User: Which surface of this Rha family transcriptional regulator from Betaproteobacteria does the antibody Fv cover?

Target: MSKQSLLKAVDLAGGQAPLARAIAAIVPGSKVSQPLIWGWINSAKFEVPPPEMVIPIAEVLNYRMTPHELRPDLYPNPTDALPAHVANHRQHEAA

Starting design: VH: EVQLVESGGGLVQPGGSLRLSCAASGFEEGFPNAHWVRQAPGKGLEWVASIYDFVRFTSYADSVKGRFTISADTSKNTAYLQMNSLRAEDTAVYYCARRRTRYSSYSDDSSLDALAYWGQGTLVTVSS VL: DIQMTQSPSSLSASVGDRVTITCRASQSVYDMLAWYQQKPGKAPKLLIYSADNLASGVPSRFSGSRSGTDFTLTISSLQPEDFATYYCQQGWDDDWTFGQGTKVEIK

Folding the sequences together gives this model.
Amino acid sequence: MSKQSLLKAVDLAGGQAPLARAIAAIVPGSKVSQPLIWGWINSAKFEVPPPEMVIPIAEVLNYRMTPHELRPDLYPNPTDALPAHVANHRQHEAA
Amino acid sequence: EVQLVESGGGLVQPGGSLRLSCAASGFEEGFPNAHWVRQAPGKGLEWVASIYDFVRFTSYADSVKGRFTISADTSKNTAYLQMNSLRAEDTAVYYCARRRTRYSSYSDDSSLDALAYWGQGTLVTVSS
Amino acid sequence: DIQMTQSPSSLSASVGDRVTITCRASQSVYDMLAWYQQKPGKAPKLLIYSADNLASGVPSRFSGSRSGTDFTLTISSLQPEDFATYYCQQGWDDDWTFGQGTKVEIK
């Protein structure tokens, strides 16, 4: 999978720094930092975001990006890993 | 066509308050971020405040913390700067500015580290 | 805060001259440095983003470069319309800072 979903997440957050701070606020003991996000964006070879970060990123964006949109290889269904009220709203909107 | 239009500037006495507005148009996605930058007469640019609405984060320059509040109304595509306890040194032209979004349709540039869009500015004068 | 030290504060040059303006960051900002041009009475205009990328519609005589924490804006052949003040700005931290500015006057 490409970096495209991570780049969109960064863009929606308004930058690498605000994304890193938002993740740090909800993930206890997080080592996510702006240099780490910069490294993910600028690395040629890694699947990004890392699997453990998919849910935190979706959550800090208030599901403006879903786990499916971030990593469809890990979350193949559009409503995978969504809170129930978010999943119901999205299915209703898509219908 | 992306446009940012500031309003709300004027003359105010020290200790007074003003609310600036920055109306945005031509953006294809909500209101993810907005920035205020000011310039005192004959002086350089000074960043004032930022809002990152989608992640509910705000940031302020030390010179304005506790006195200024940035906010957004996404239904109106408008950001605000509430300025309280104004001082003479707050006299400046206030610009609102935004980053270019990388994944917006037909954006020519993607600039996560730079302010691609600027309004015309609104003058705030704090004088007795 | 990350300090941006810009030099020179002003310069005078002739049309056709090569002009170099420098900006030094007090700590690493990686490549997240922008340059702006501002003419009297106007809002700033983005010239360079990410240290060395030319913004859309900006003439190719403008270029940027980076060496560690030192950044350079170069105008390869100064034109009369390049009379302006130039600012660098770090975009790394969410507490953004600008350099003090460089006023370019054309003889």
């Amino acid at each position: 999978m490409s970096k495209q979903s991570l780049l969109k997440a960064v863009d929606l957050a308004g930058g690498q720094a605000p994304l890193a701070r938002a993740i740090a606020a909800i993930v206890p003991g997080s080592k996510v930092s702006q240099p780490l996000i910069w490294g993910w964006i600028n690395s040629a070879k890694f699947e990004v975001p890392p699997p453990e970060m998919v849910i935190p990123i979706a959550e800090v964006l208030n599901y403006r990006m879903t786990p499916h949109e971030l990593r469809p290889d890990l979350y193949p269904n559009p409503t995978d890993a969504l809170p129930a009220h978010v999943a119901n709203h999205r299915q209703h909107e898509a219908a | 066509e992306v446009q940012l239009v500031e309003s709300g500037g004027g003359l105010v006495q020290p200790g007074g308050s003003l609310r600036l507005s920055c109306a945005a148009s031509g953006f294809e996605e909500g209101f993810p971020n907005a920035h205020w930058v000011r310039q005192a007469p004959g002086k350089g640019l000074e960043w004032v405040a930022s809002i990152y609405d989608f992640v509910r984060f705000t940031s302020y320059a030390d010179s304005v913390k506790g006195r200024f509040t940035i906010s957004a109304d996404t239904s109106k595509n408008t950001a605000y700067l509430q300025m309280n306890s104004l001082r003479a040194e707050d006299t400046a032209v206030y610009y609102c500015a935004r980053r270019r979004t990388r994944y917006s349709s037909y954006s020519d540039d993607s600039s996560l580290d730079a302010l691609a869009y600027w309004g015309q500015g609104t003058l705030v004068t704090v004088s007795s | 805060d990350i300090q941006m030290t810009q030099s020179p504060s002003s310069l005078s040059a002739s049309v056709g001259d090569r002009v170099t303006i420098t900006c030094r960051a007090s700590q690493s900002v990686y490549d997240m440095l922008a340059w702006y041009q501002q003419k009297p009475g106007k809002a700033p205009k983005l010239l360079i983003y990410s240290a060395d990328n030319l913004a859309s519609g900006v003439p190719s005589r403008f270029s940027g470069s980076r060496s560690g924490t030192d950044f350079t804006l170069t105008i390869s052949s100064l034109q009369p319309e390049d009379f302006a003040t130039y600012y660098c700005q770090q975009g790394w931290d969410d507490d953004w800072t600008f350099g003090q500015g460089t006023k370019v006057e054309i003889k």

Model: It covers a mostly helical surface, running from Lys8 through the Gly14 loop to Ala22 and taking in Gln34, Pro35, Trp38 and Arg64. Every structure and binding outcome here is computed, and none is measured. H: and L: mark the binder's heavy and light chains, each numbered sequentially; target residues have no prefix. Each variant is compared with the incumbent, the best design so far.

User: What does H:Arg100Gly do to target engagement?

Model: No change is predicted, so the incumbent stays. Both residues only graze Asp11 from CDR-H3, suggesting the arginine contributes little. Elsewhere, H:Pro32 meets Leu12 while H:Phe57 leaves Pro18.

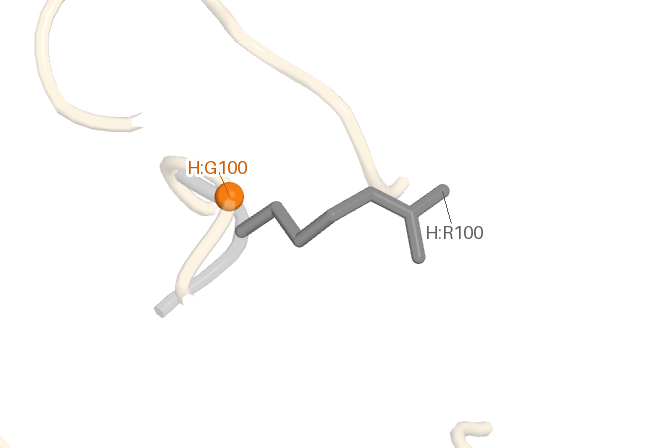
H:Arg100Gly has no target residue near enough to draw; close-ups show old side chains in gray, new ones in orange and target residues in blue. In every panel, a dashed line is a polar contact in that particular model; the text counts only contacts that most of the models share.

User: Does H:Phe54Asp make the binder stickier?

Model: No, it is predicted to be far less sticky and is dropped. The CDR-H2 ring rests against Leu12 and Arg64, whereas the variant cannot be placed reliably on the target. Burying a charge beside Leu12 is probably costly.

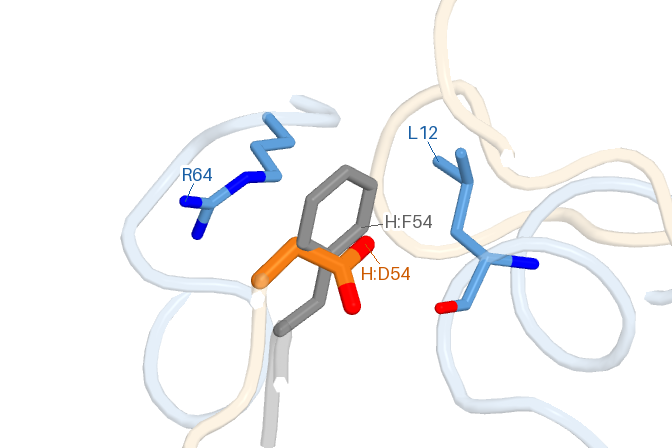
H:Phe54Asp is laid onto the earlier pose, beside Leu12 and Arg64.

User: How does H:Arg102Leu affect binding?

Model: Positively, by prediction, making this the incumbent. A backbone hydrogen bond to Asp11 gives way to packing against Leu7. Pairing two leucines plausibly shields nonpolar surface from water.

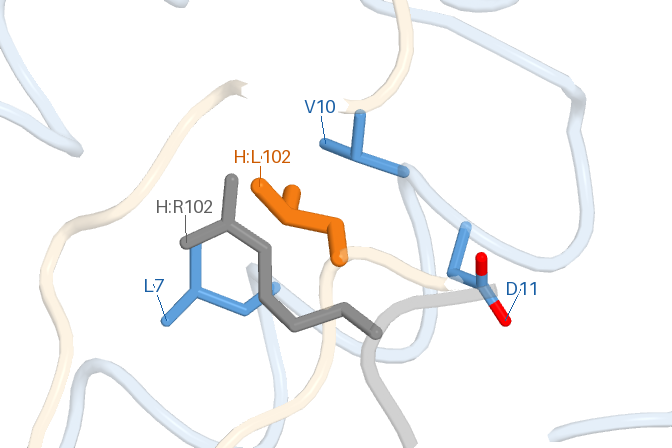
H:Arg102Leu appears with Leu7, Val10 and Asp11.

User: True or false: L:Asp31Lys would favor binding.

Model: False; it is expected to disfavor binding and is not kept. The CDR-L1 aspartate hydrogen-bonds to Trp38, while lysine finds no lasting partner. Lysine's side chain cannot accept a bond from the indole NH, which may explain the loss.

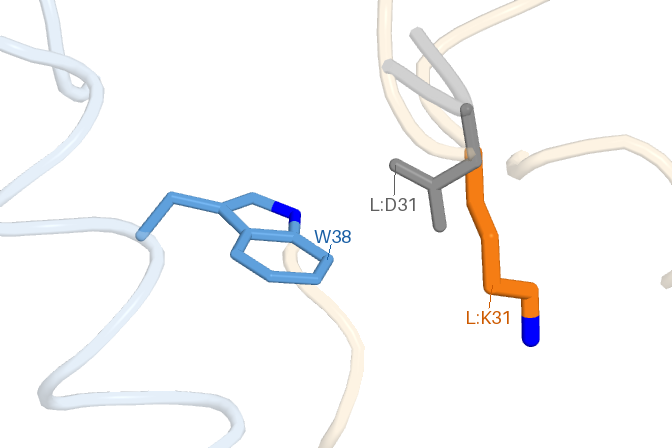
L:Asp31Lys is shown with Trp38.

User: Is complex formation favored or disfavored by H:Tyr103Glu?

Model: Favored in the prediction, so it carries forward. Tyrosine lies against Leu7 and Lys8; glutamate holds no consistent contact, though H:Leu102 now reaches Lys8. Longer-range attraction to that lysine is conceivable, but the contacts do not clearly explain the gain.

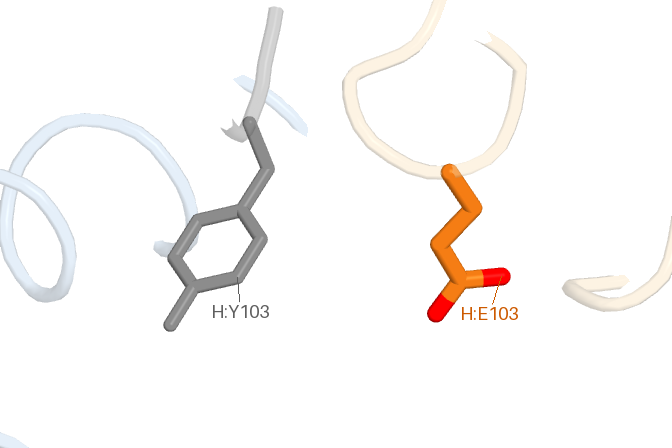
H:Tyr103Glu is shown with the old binder laid onto the new pose and no target residue near enough to draw.

User: Do H:Phe54Val, H:Phe57Leu and L:Trp96Arg together reduce affinity?

Model: No, predicted affinity increases, and all three join the incumbent. H:Val54 keeps Leu12 and Arg64 and adds Leu61. H:Leu57 keeps Pro18 and Arg21 and adds Ala22. In CDR-L3, L:Arg96 brushes Gly14, where tryptophan had no stable contact. The H:Thr58 backbone also hydrogen-bonds to Arg21, while H:Leu102 leaves Lys8. Smaller aliphatic side chains may let CDR-H2 settle closer, but no single replacement can take the credit.

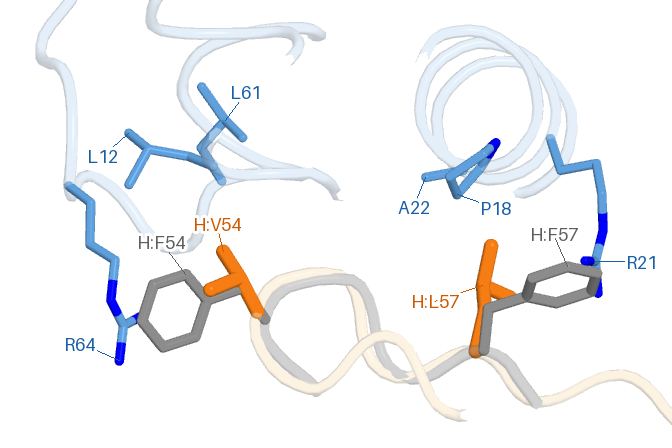
H:Phe54Val and H:Phe57Leu appear with Leu12, Pro18, Arg21, Ala22, Leu61 and Arg64.

User: What does H:Asp108Tyr mean for engagement?

Model: Computed engagement is about the same, and the incumbent stands. Tyrosine leans on Leu7, which aspartate only skims, but H:Leu102 shifts from Leu7 to Lys8. One contact may simply substitute for another.

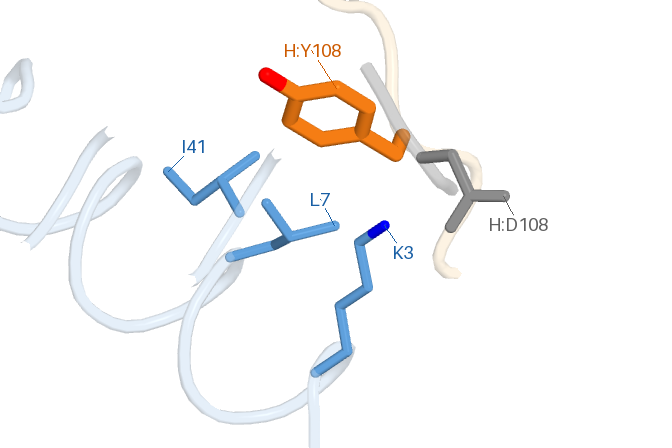
H:Asp108Tyr is drawn with Lys3, Leu7 and Ile41.

User: Is the binder stickier with H:Val55Ile?

Model: No, it is modelled as less sticky, so valine stays. Isoleucine retains Ala13 and Ala22 and adds Pro18, yet the H:Thr58 backbone bond to Arg21 disappears. The extra carbon may prop the loop away from a snug site.

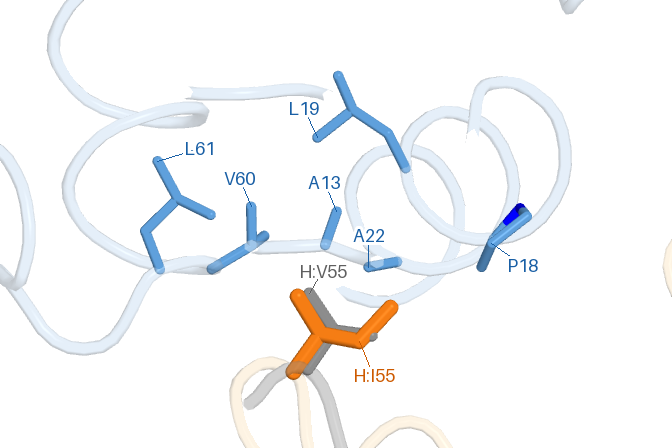
H:Val55Ile appears among Ala13, Pro18, Leu19, Ala22, Val60 and Leu61.

User: What is the effect of H:Ser111Lys?

Model: Neutral, by prediction, so it is not adopted. Serine has no regular partner, while lysine hydrogen-bonds to Asn42. The cost of desolvating and restraining a flexible side chain may cancel that bond's benefit.

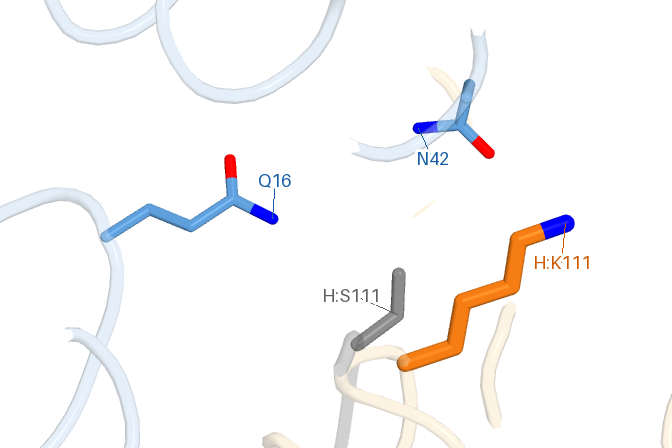
H:Ser111Lys is shown with Gln16 and Asn42.

User: True or false: H:Tyr106Trp would improve on the incumbent.

Model: False; predicted binding is essentially unaffected, and tyrosine remains. Packing and a backbone hydrogen bond with Gln4 vanish, leaving tryptophan without a settled contact. Perhaps in compensation, H:Arg99 bonds to the Asp11 backbone and H:Leu102 touches Lys8.

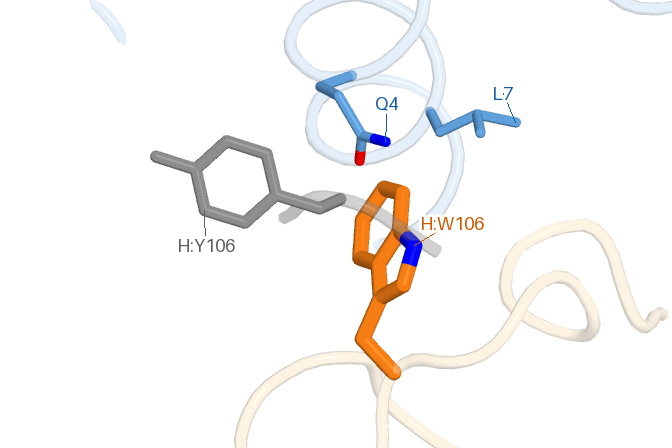
H:Tyr106Trp appears with Gln4 and Leu7, the old binder laid onto the new pose.

User: Do H:Val55Lys, L:Tyr30Leu and L:Asp31Asn together favor or disfavor complex formation?

Model: They are predicted to disfavor it strongly and are discarded. In the incumbent, H:Val55 nestles against Ala13 and Ala22, both light-chain residues press on Trp38, and L:Asp31 hydrogen-bonds to it. The variant has no trustworthy bound arrangement. A charge in a tight nonpolar site or a looser hold on Trp38 could be responsible, but the effects cannot be separated.

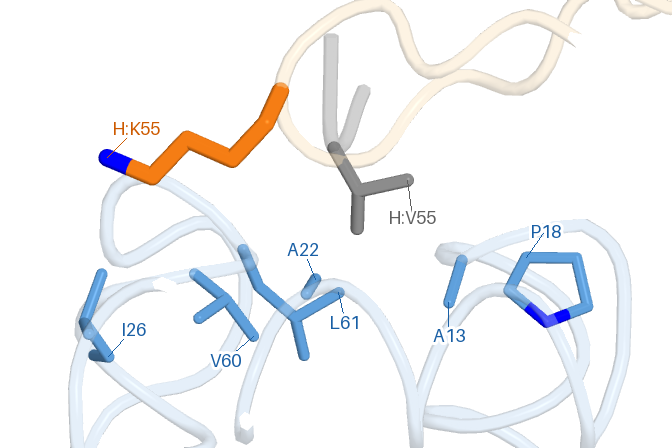
H:Val55Lys is drawn with Ala13, Pro18, Ala22, Ile26, Val60 and Leu61.

User: Does combining H:Val54Leu, H:Val55Tyr and H:Tyr106His reduce affinity?

Model: Yes, predicted affinity falls sharply, so the incumbent holds. Its valines cover Leu12, Leu61, Arg64, Ala13 and Ala22, and H:Tyr106 engages Gln4. The variant's placement is too uncertain to assign contacts. Crowding at H:55 would fit the isoleucine result, though the other replacements may contribute.

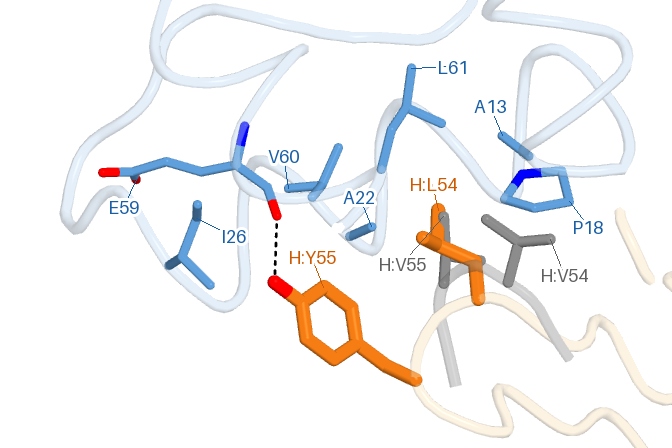
H:Val54Leu and H:Val55Tyr appear with Ala13, Pro18, Ala22, Ile26, Glu59, Val60 and Leu61.

User: Predict the consequence of H:Ser107Asp for engagement.

Model: Little change is expected, and serine is retained. It makes no persistent contact, and aspartate merely brushes Leu7, while H:Leu102 picks up Lys8. The position seems peripheral.

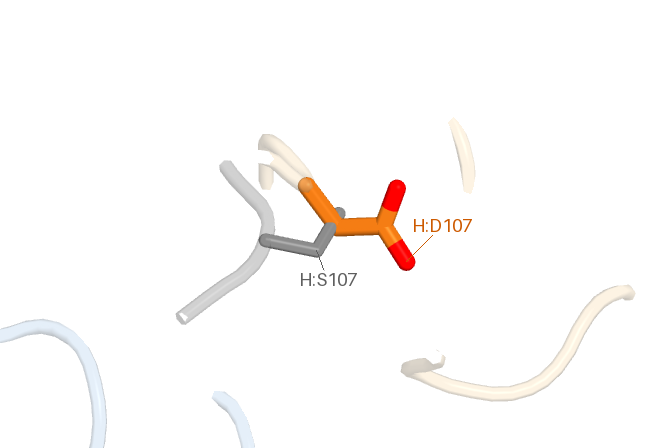
H:Ser107Asp is shown with no target residue close enough to draw.

User: Do H:Asn33Asp and L:Trp92Ala make the binder stickier?

Model: Yes, stickier in the prediction, and both are kept. In CDR-H1, H:Asp33 sits against Gly14, which asparagine only grazes. L:Trp92 covers Gln34, Pro35 and Trp38, with a backbone hydrogen bond to Gln34; alanine just skims Ala17 and Gln34. However, L:Tyr30 gains Pro35, L:Met32 gains Gln34, and H:Arg99 bonds to the Asp11 backbone. Removing the bulky ring may let neighbors close in, though neither replacement is tested alone.

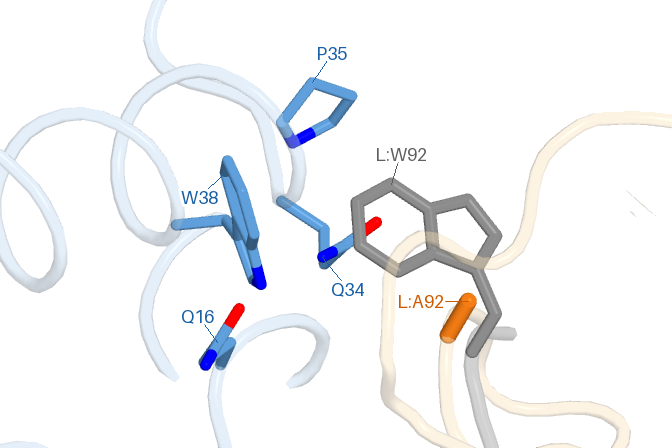
L:Trp92Ala appears with Gln16, Gln34, Pro35 and Trp38.

User: What is the effect of L:Met32Asp?

Model: Negative, as computed, so methionine stays. It spans Gln16, Gln34 and Trp38, whereas aspartate offers only a hydrogen bond to Gln34. L:Tyr30 also loses Trp38, and L:Arg96 loses a hydrogen bond to the Gly14 backbone. A short, charged side chain apparently cannot replace that broad packing.

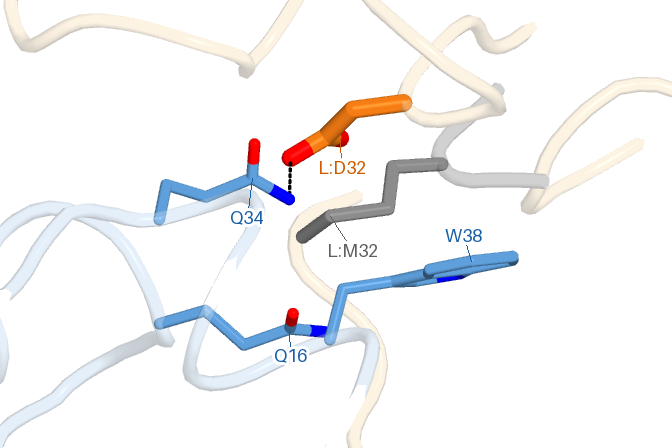
L:Met32Asp is drawn with Gln16, Gln34 and Trp38.

User: Which design is best overall?

Model: The one carrying H:Asn33Asp, H:Phe54Val, H:Phe57Leu, H:Arg102Leu, H:Tyr103Glu, L:Trp92Ala and L:Trp96Arg. It is predicted to bind far better than the starting design, with a confidently modelled interface.

Final design: VH: EVQLVESGGGLVQPGGSLRLSCAASGFEEGFPDAHWVRQAPGKGLEWVASIYDVVRLTSYADSVKGRFTISADTSKNTAYLQMNSLRAEDTAVYYCARRRTLESSYSDDSSLDALAYWGQGTLVTVSS VL: DIQMTQSPSSLSASVGDRVTITCRASQSVYDMLAWYQQKPGKAPKLLIYSADNLASGVPSRFSGSRSGTDFTLTISSLQPEDFATYYCQQGADDDRTFGQGTKVEIK

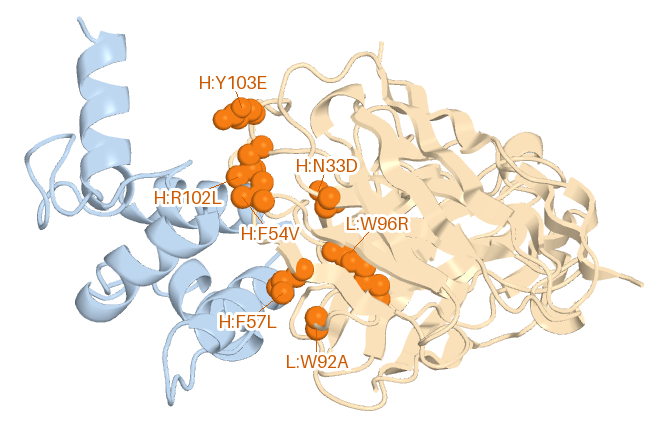
The final complex shows the target in pale blue, the binder in pale orange and the replaced side chains as orange spheres.

User: What does this target want from a binder?

Model: The predictions favor compact nonpolar side chains in CDR-H2: H:Val54 against Leu12, Leu61 and Arg64, H:Val55 against Ala13, Ala22 and Val60, and H:Leu57 against Pro18, Arg21 and Ala22. In CDR-H3 they favor H:Leu102 on Leu7, with glutamate over tyrosine at H:103. Around Trp38, they favor packing from L:Tyr30 and L:Met32 and a hydrogen-bond acceptor at L:31.

Polar contacts complete the modelled interface. H:Arg99 and L:Arg96 bond to the Gly14 backbone, H:Arg99 forms a salt bridge with Asp11, and L:Asp94 and the H:Thr58 backbone hold Arg21.

The predictions argue against aspartate at H:54 or L:32, lysine at L:31 and extra bulk at H:55. New contacts from H:108 or H:111 bring no computed advantage.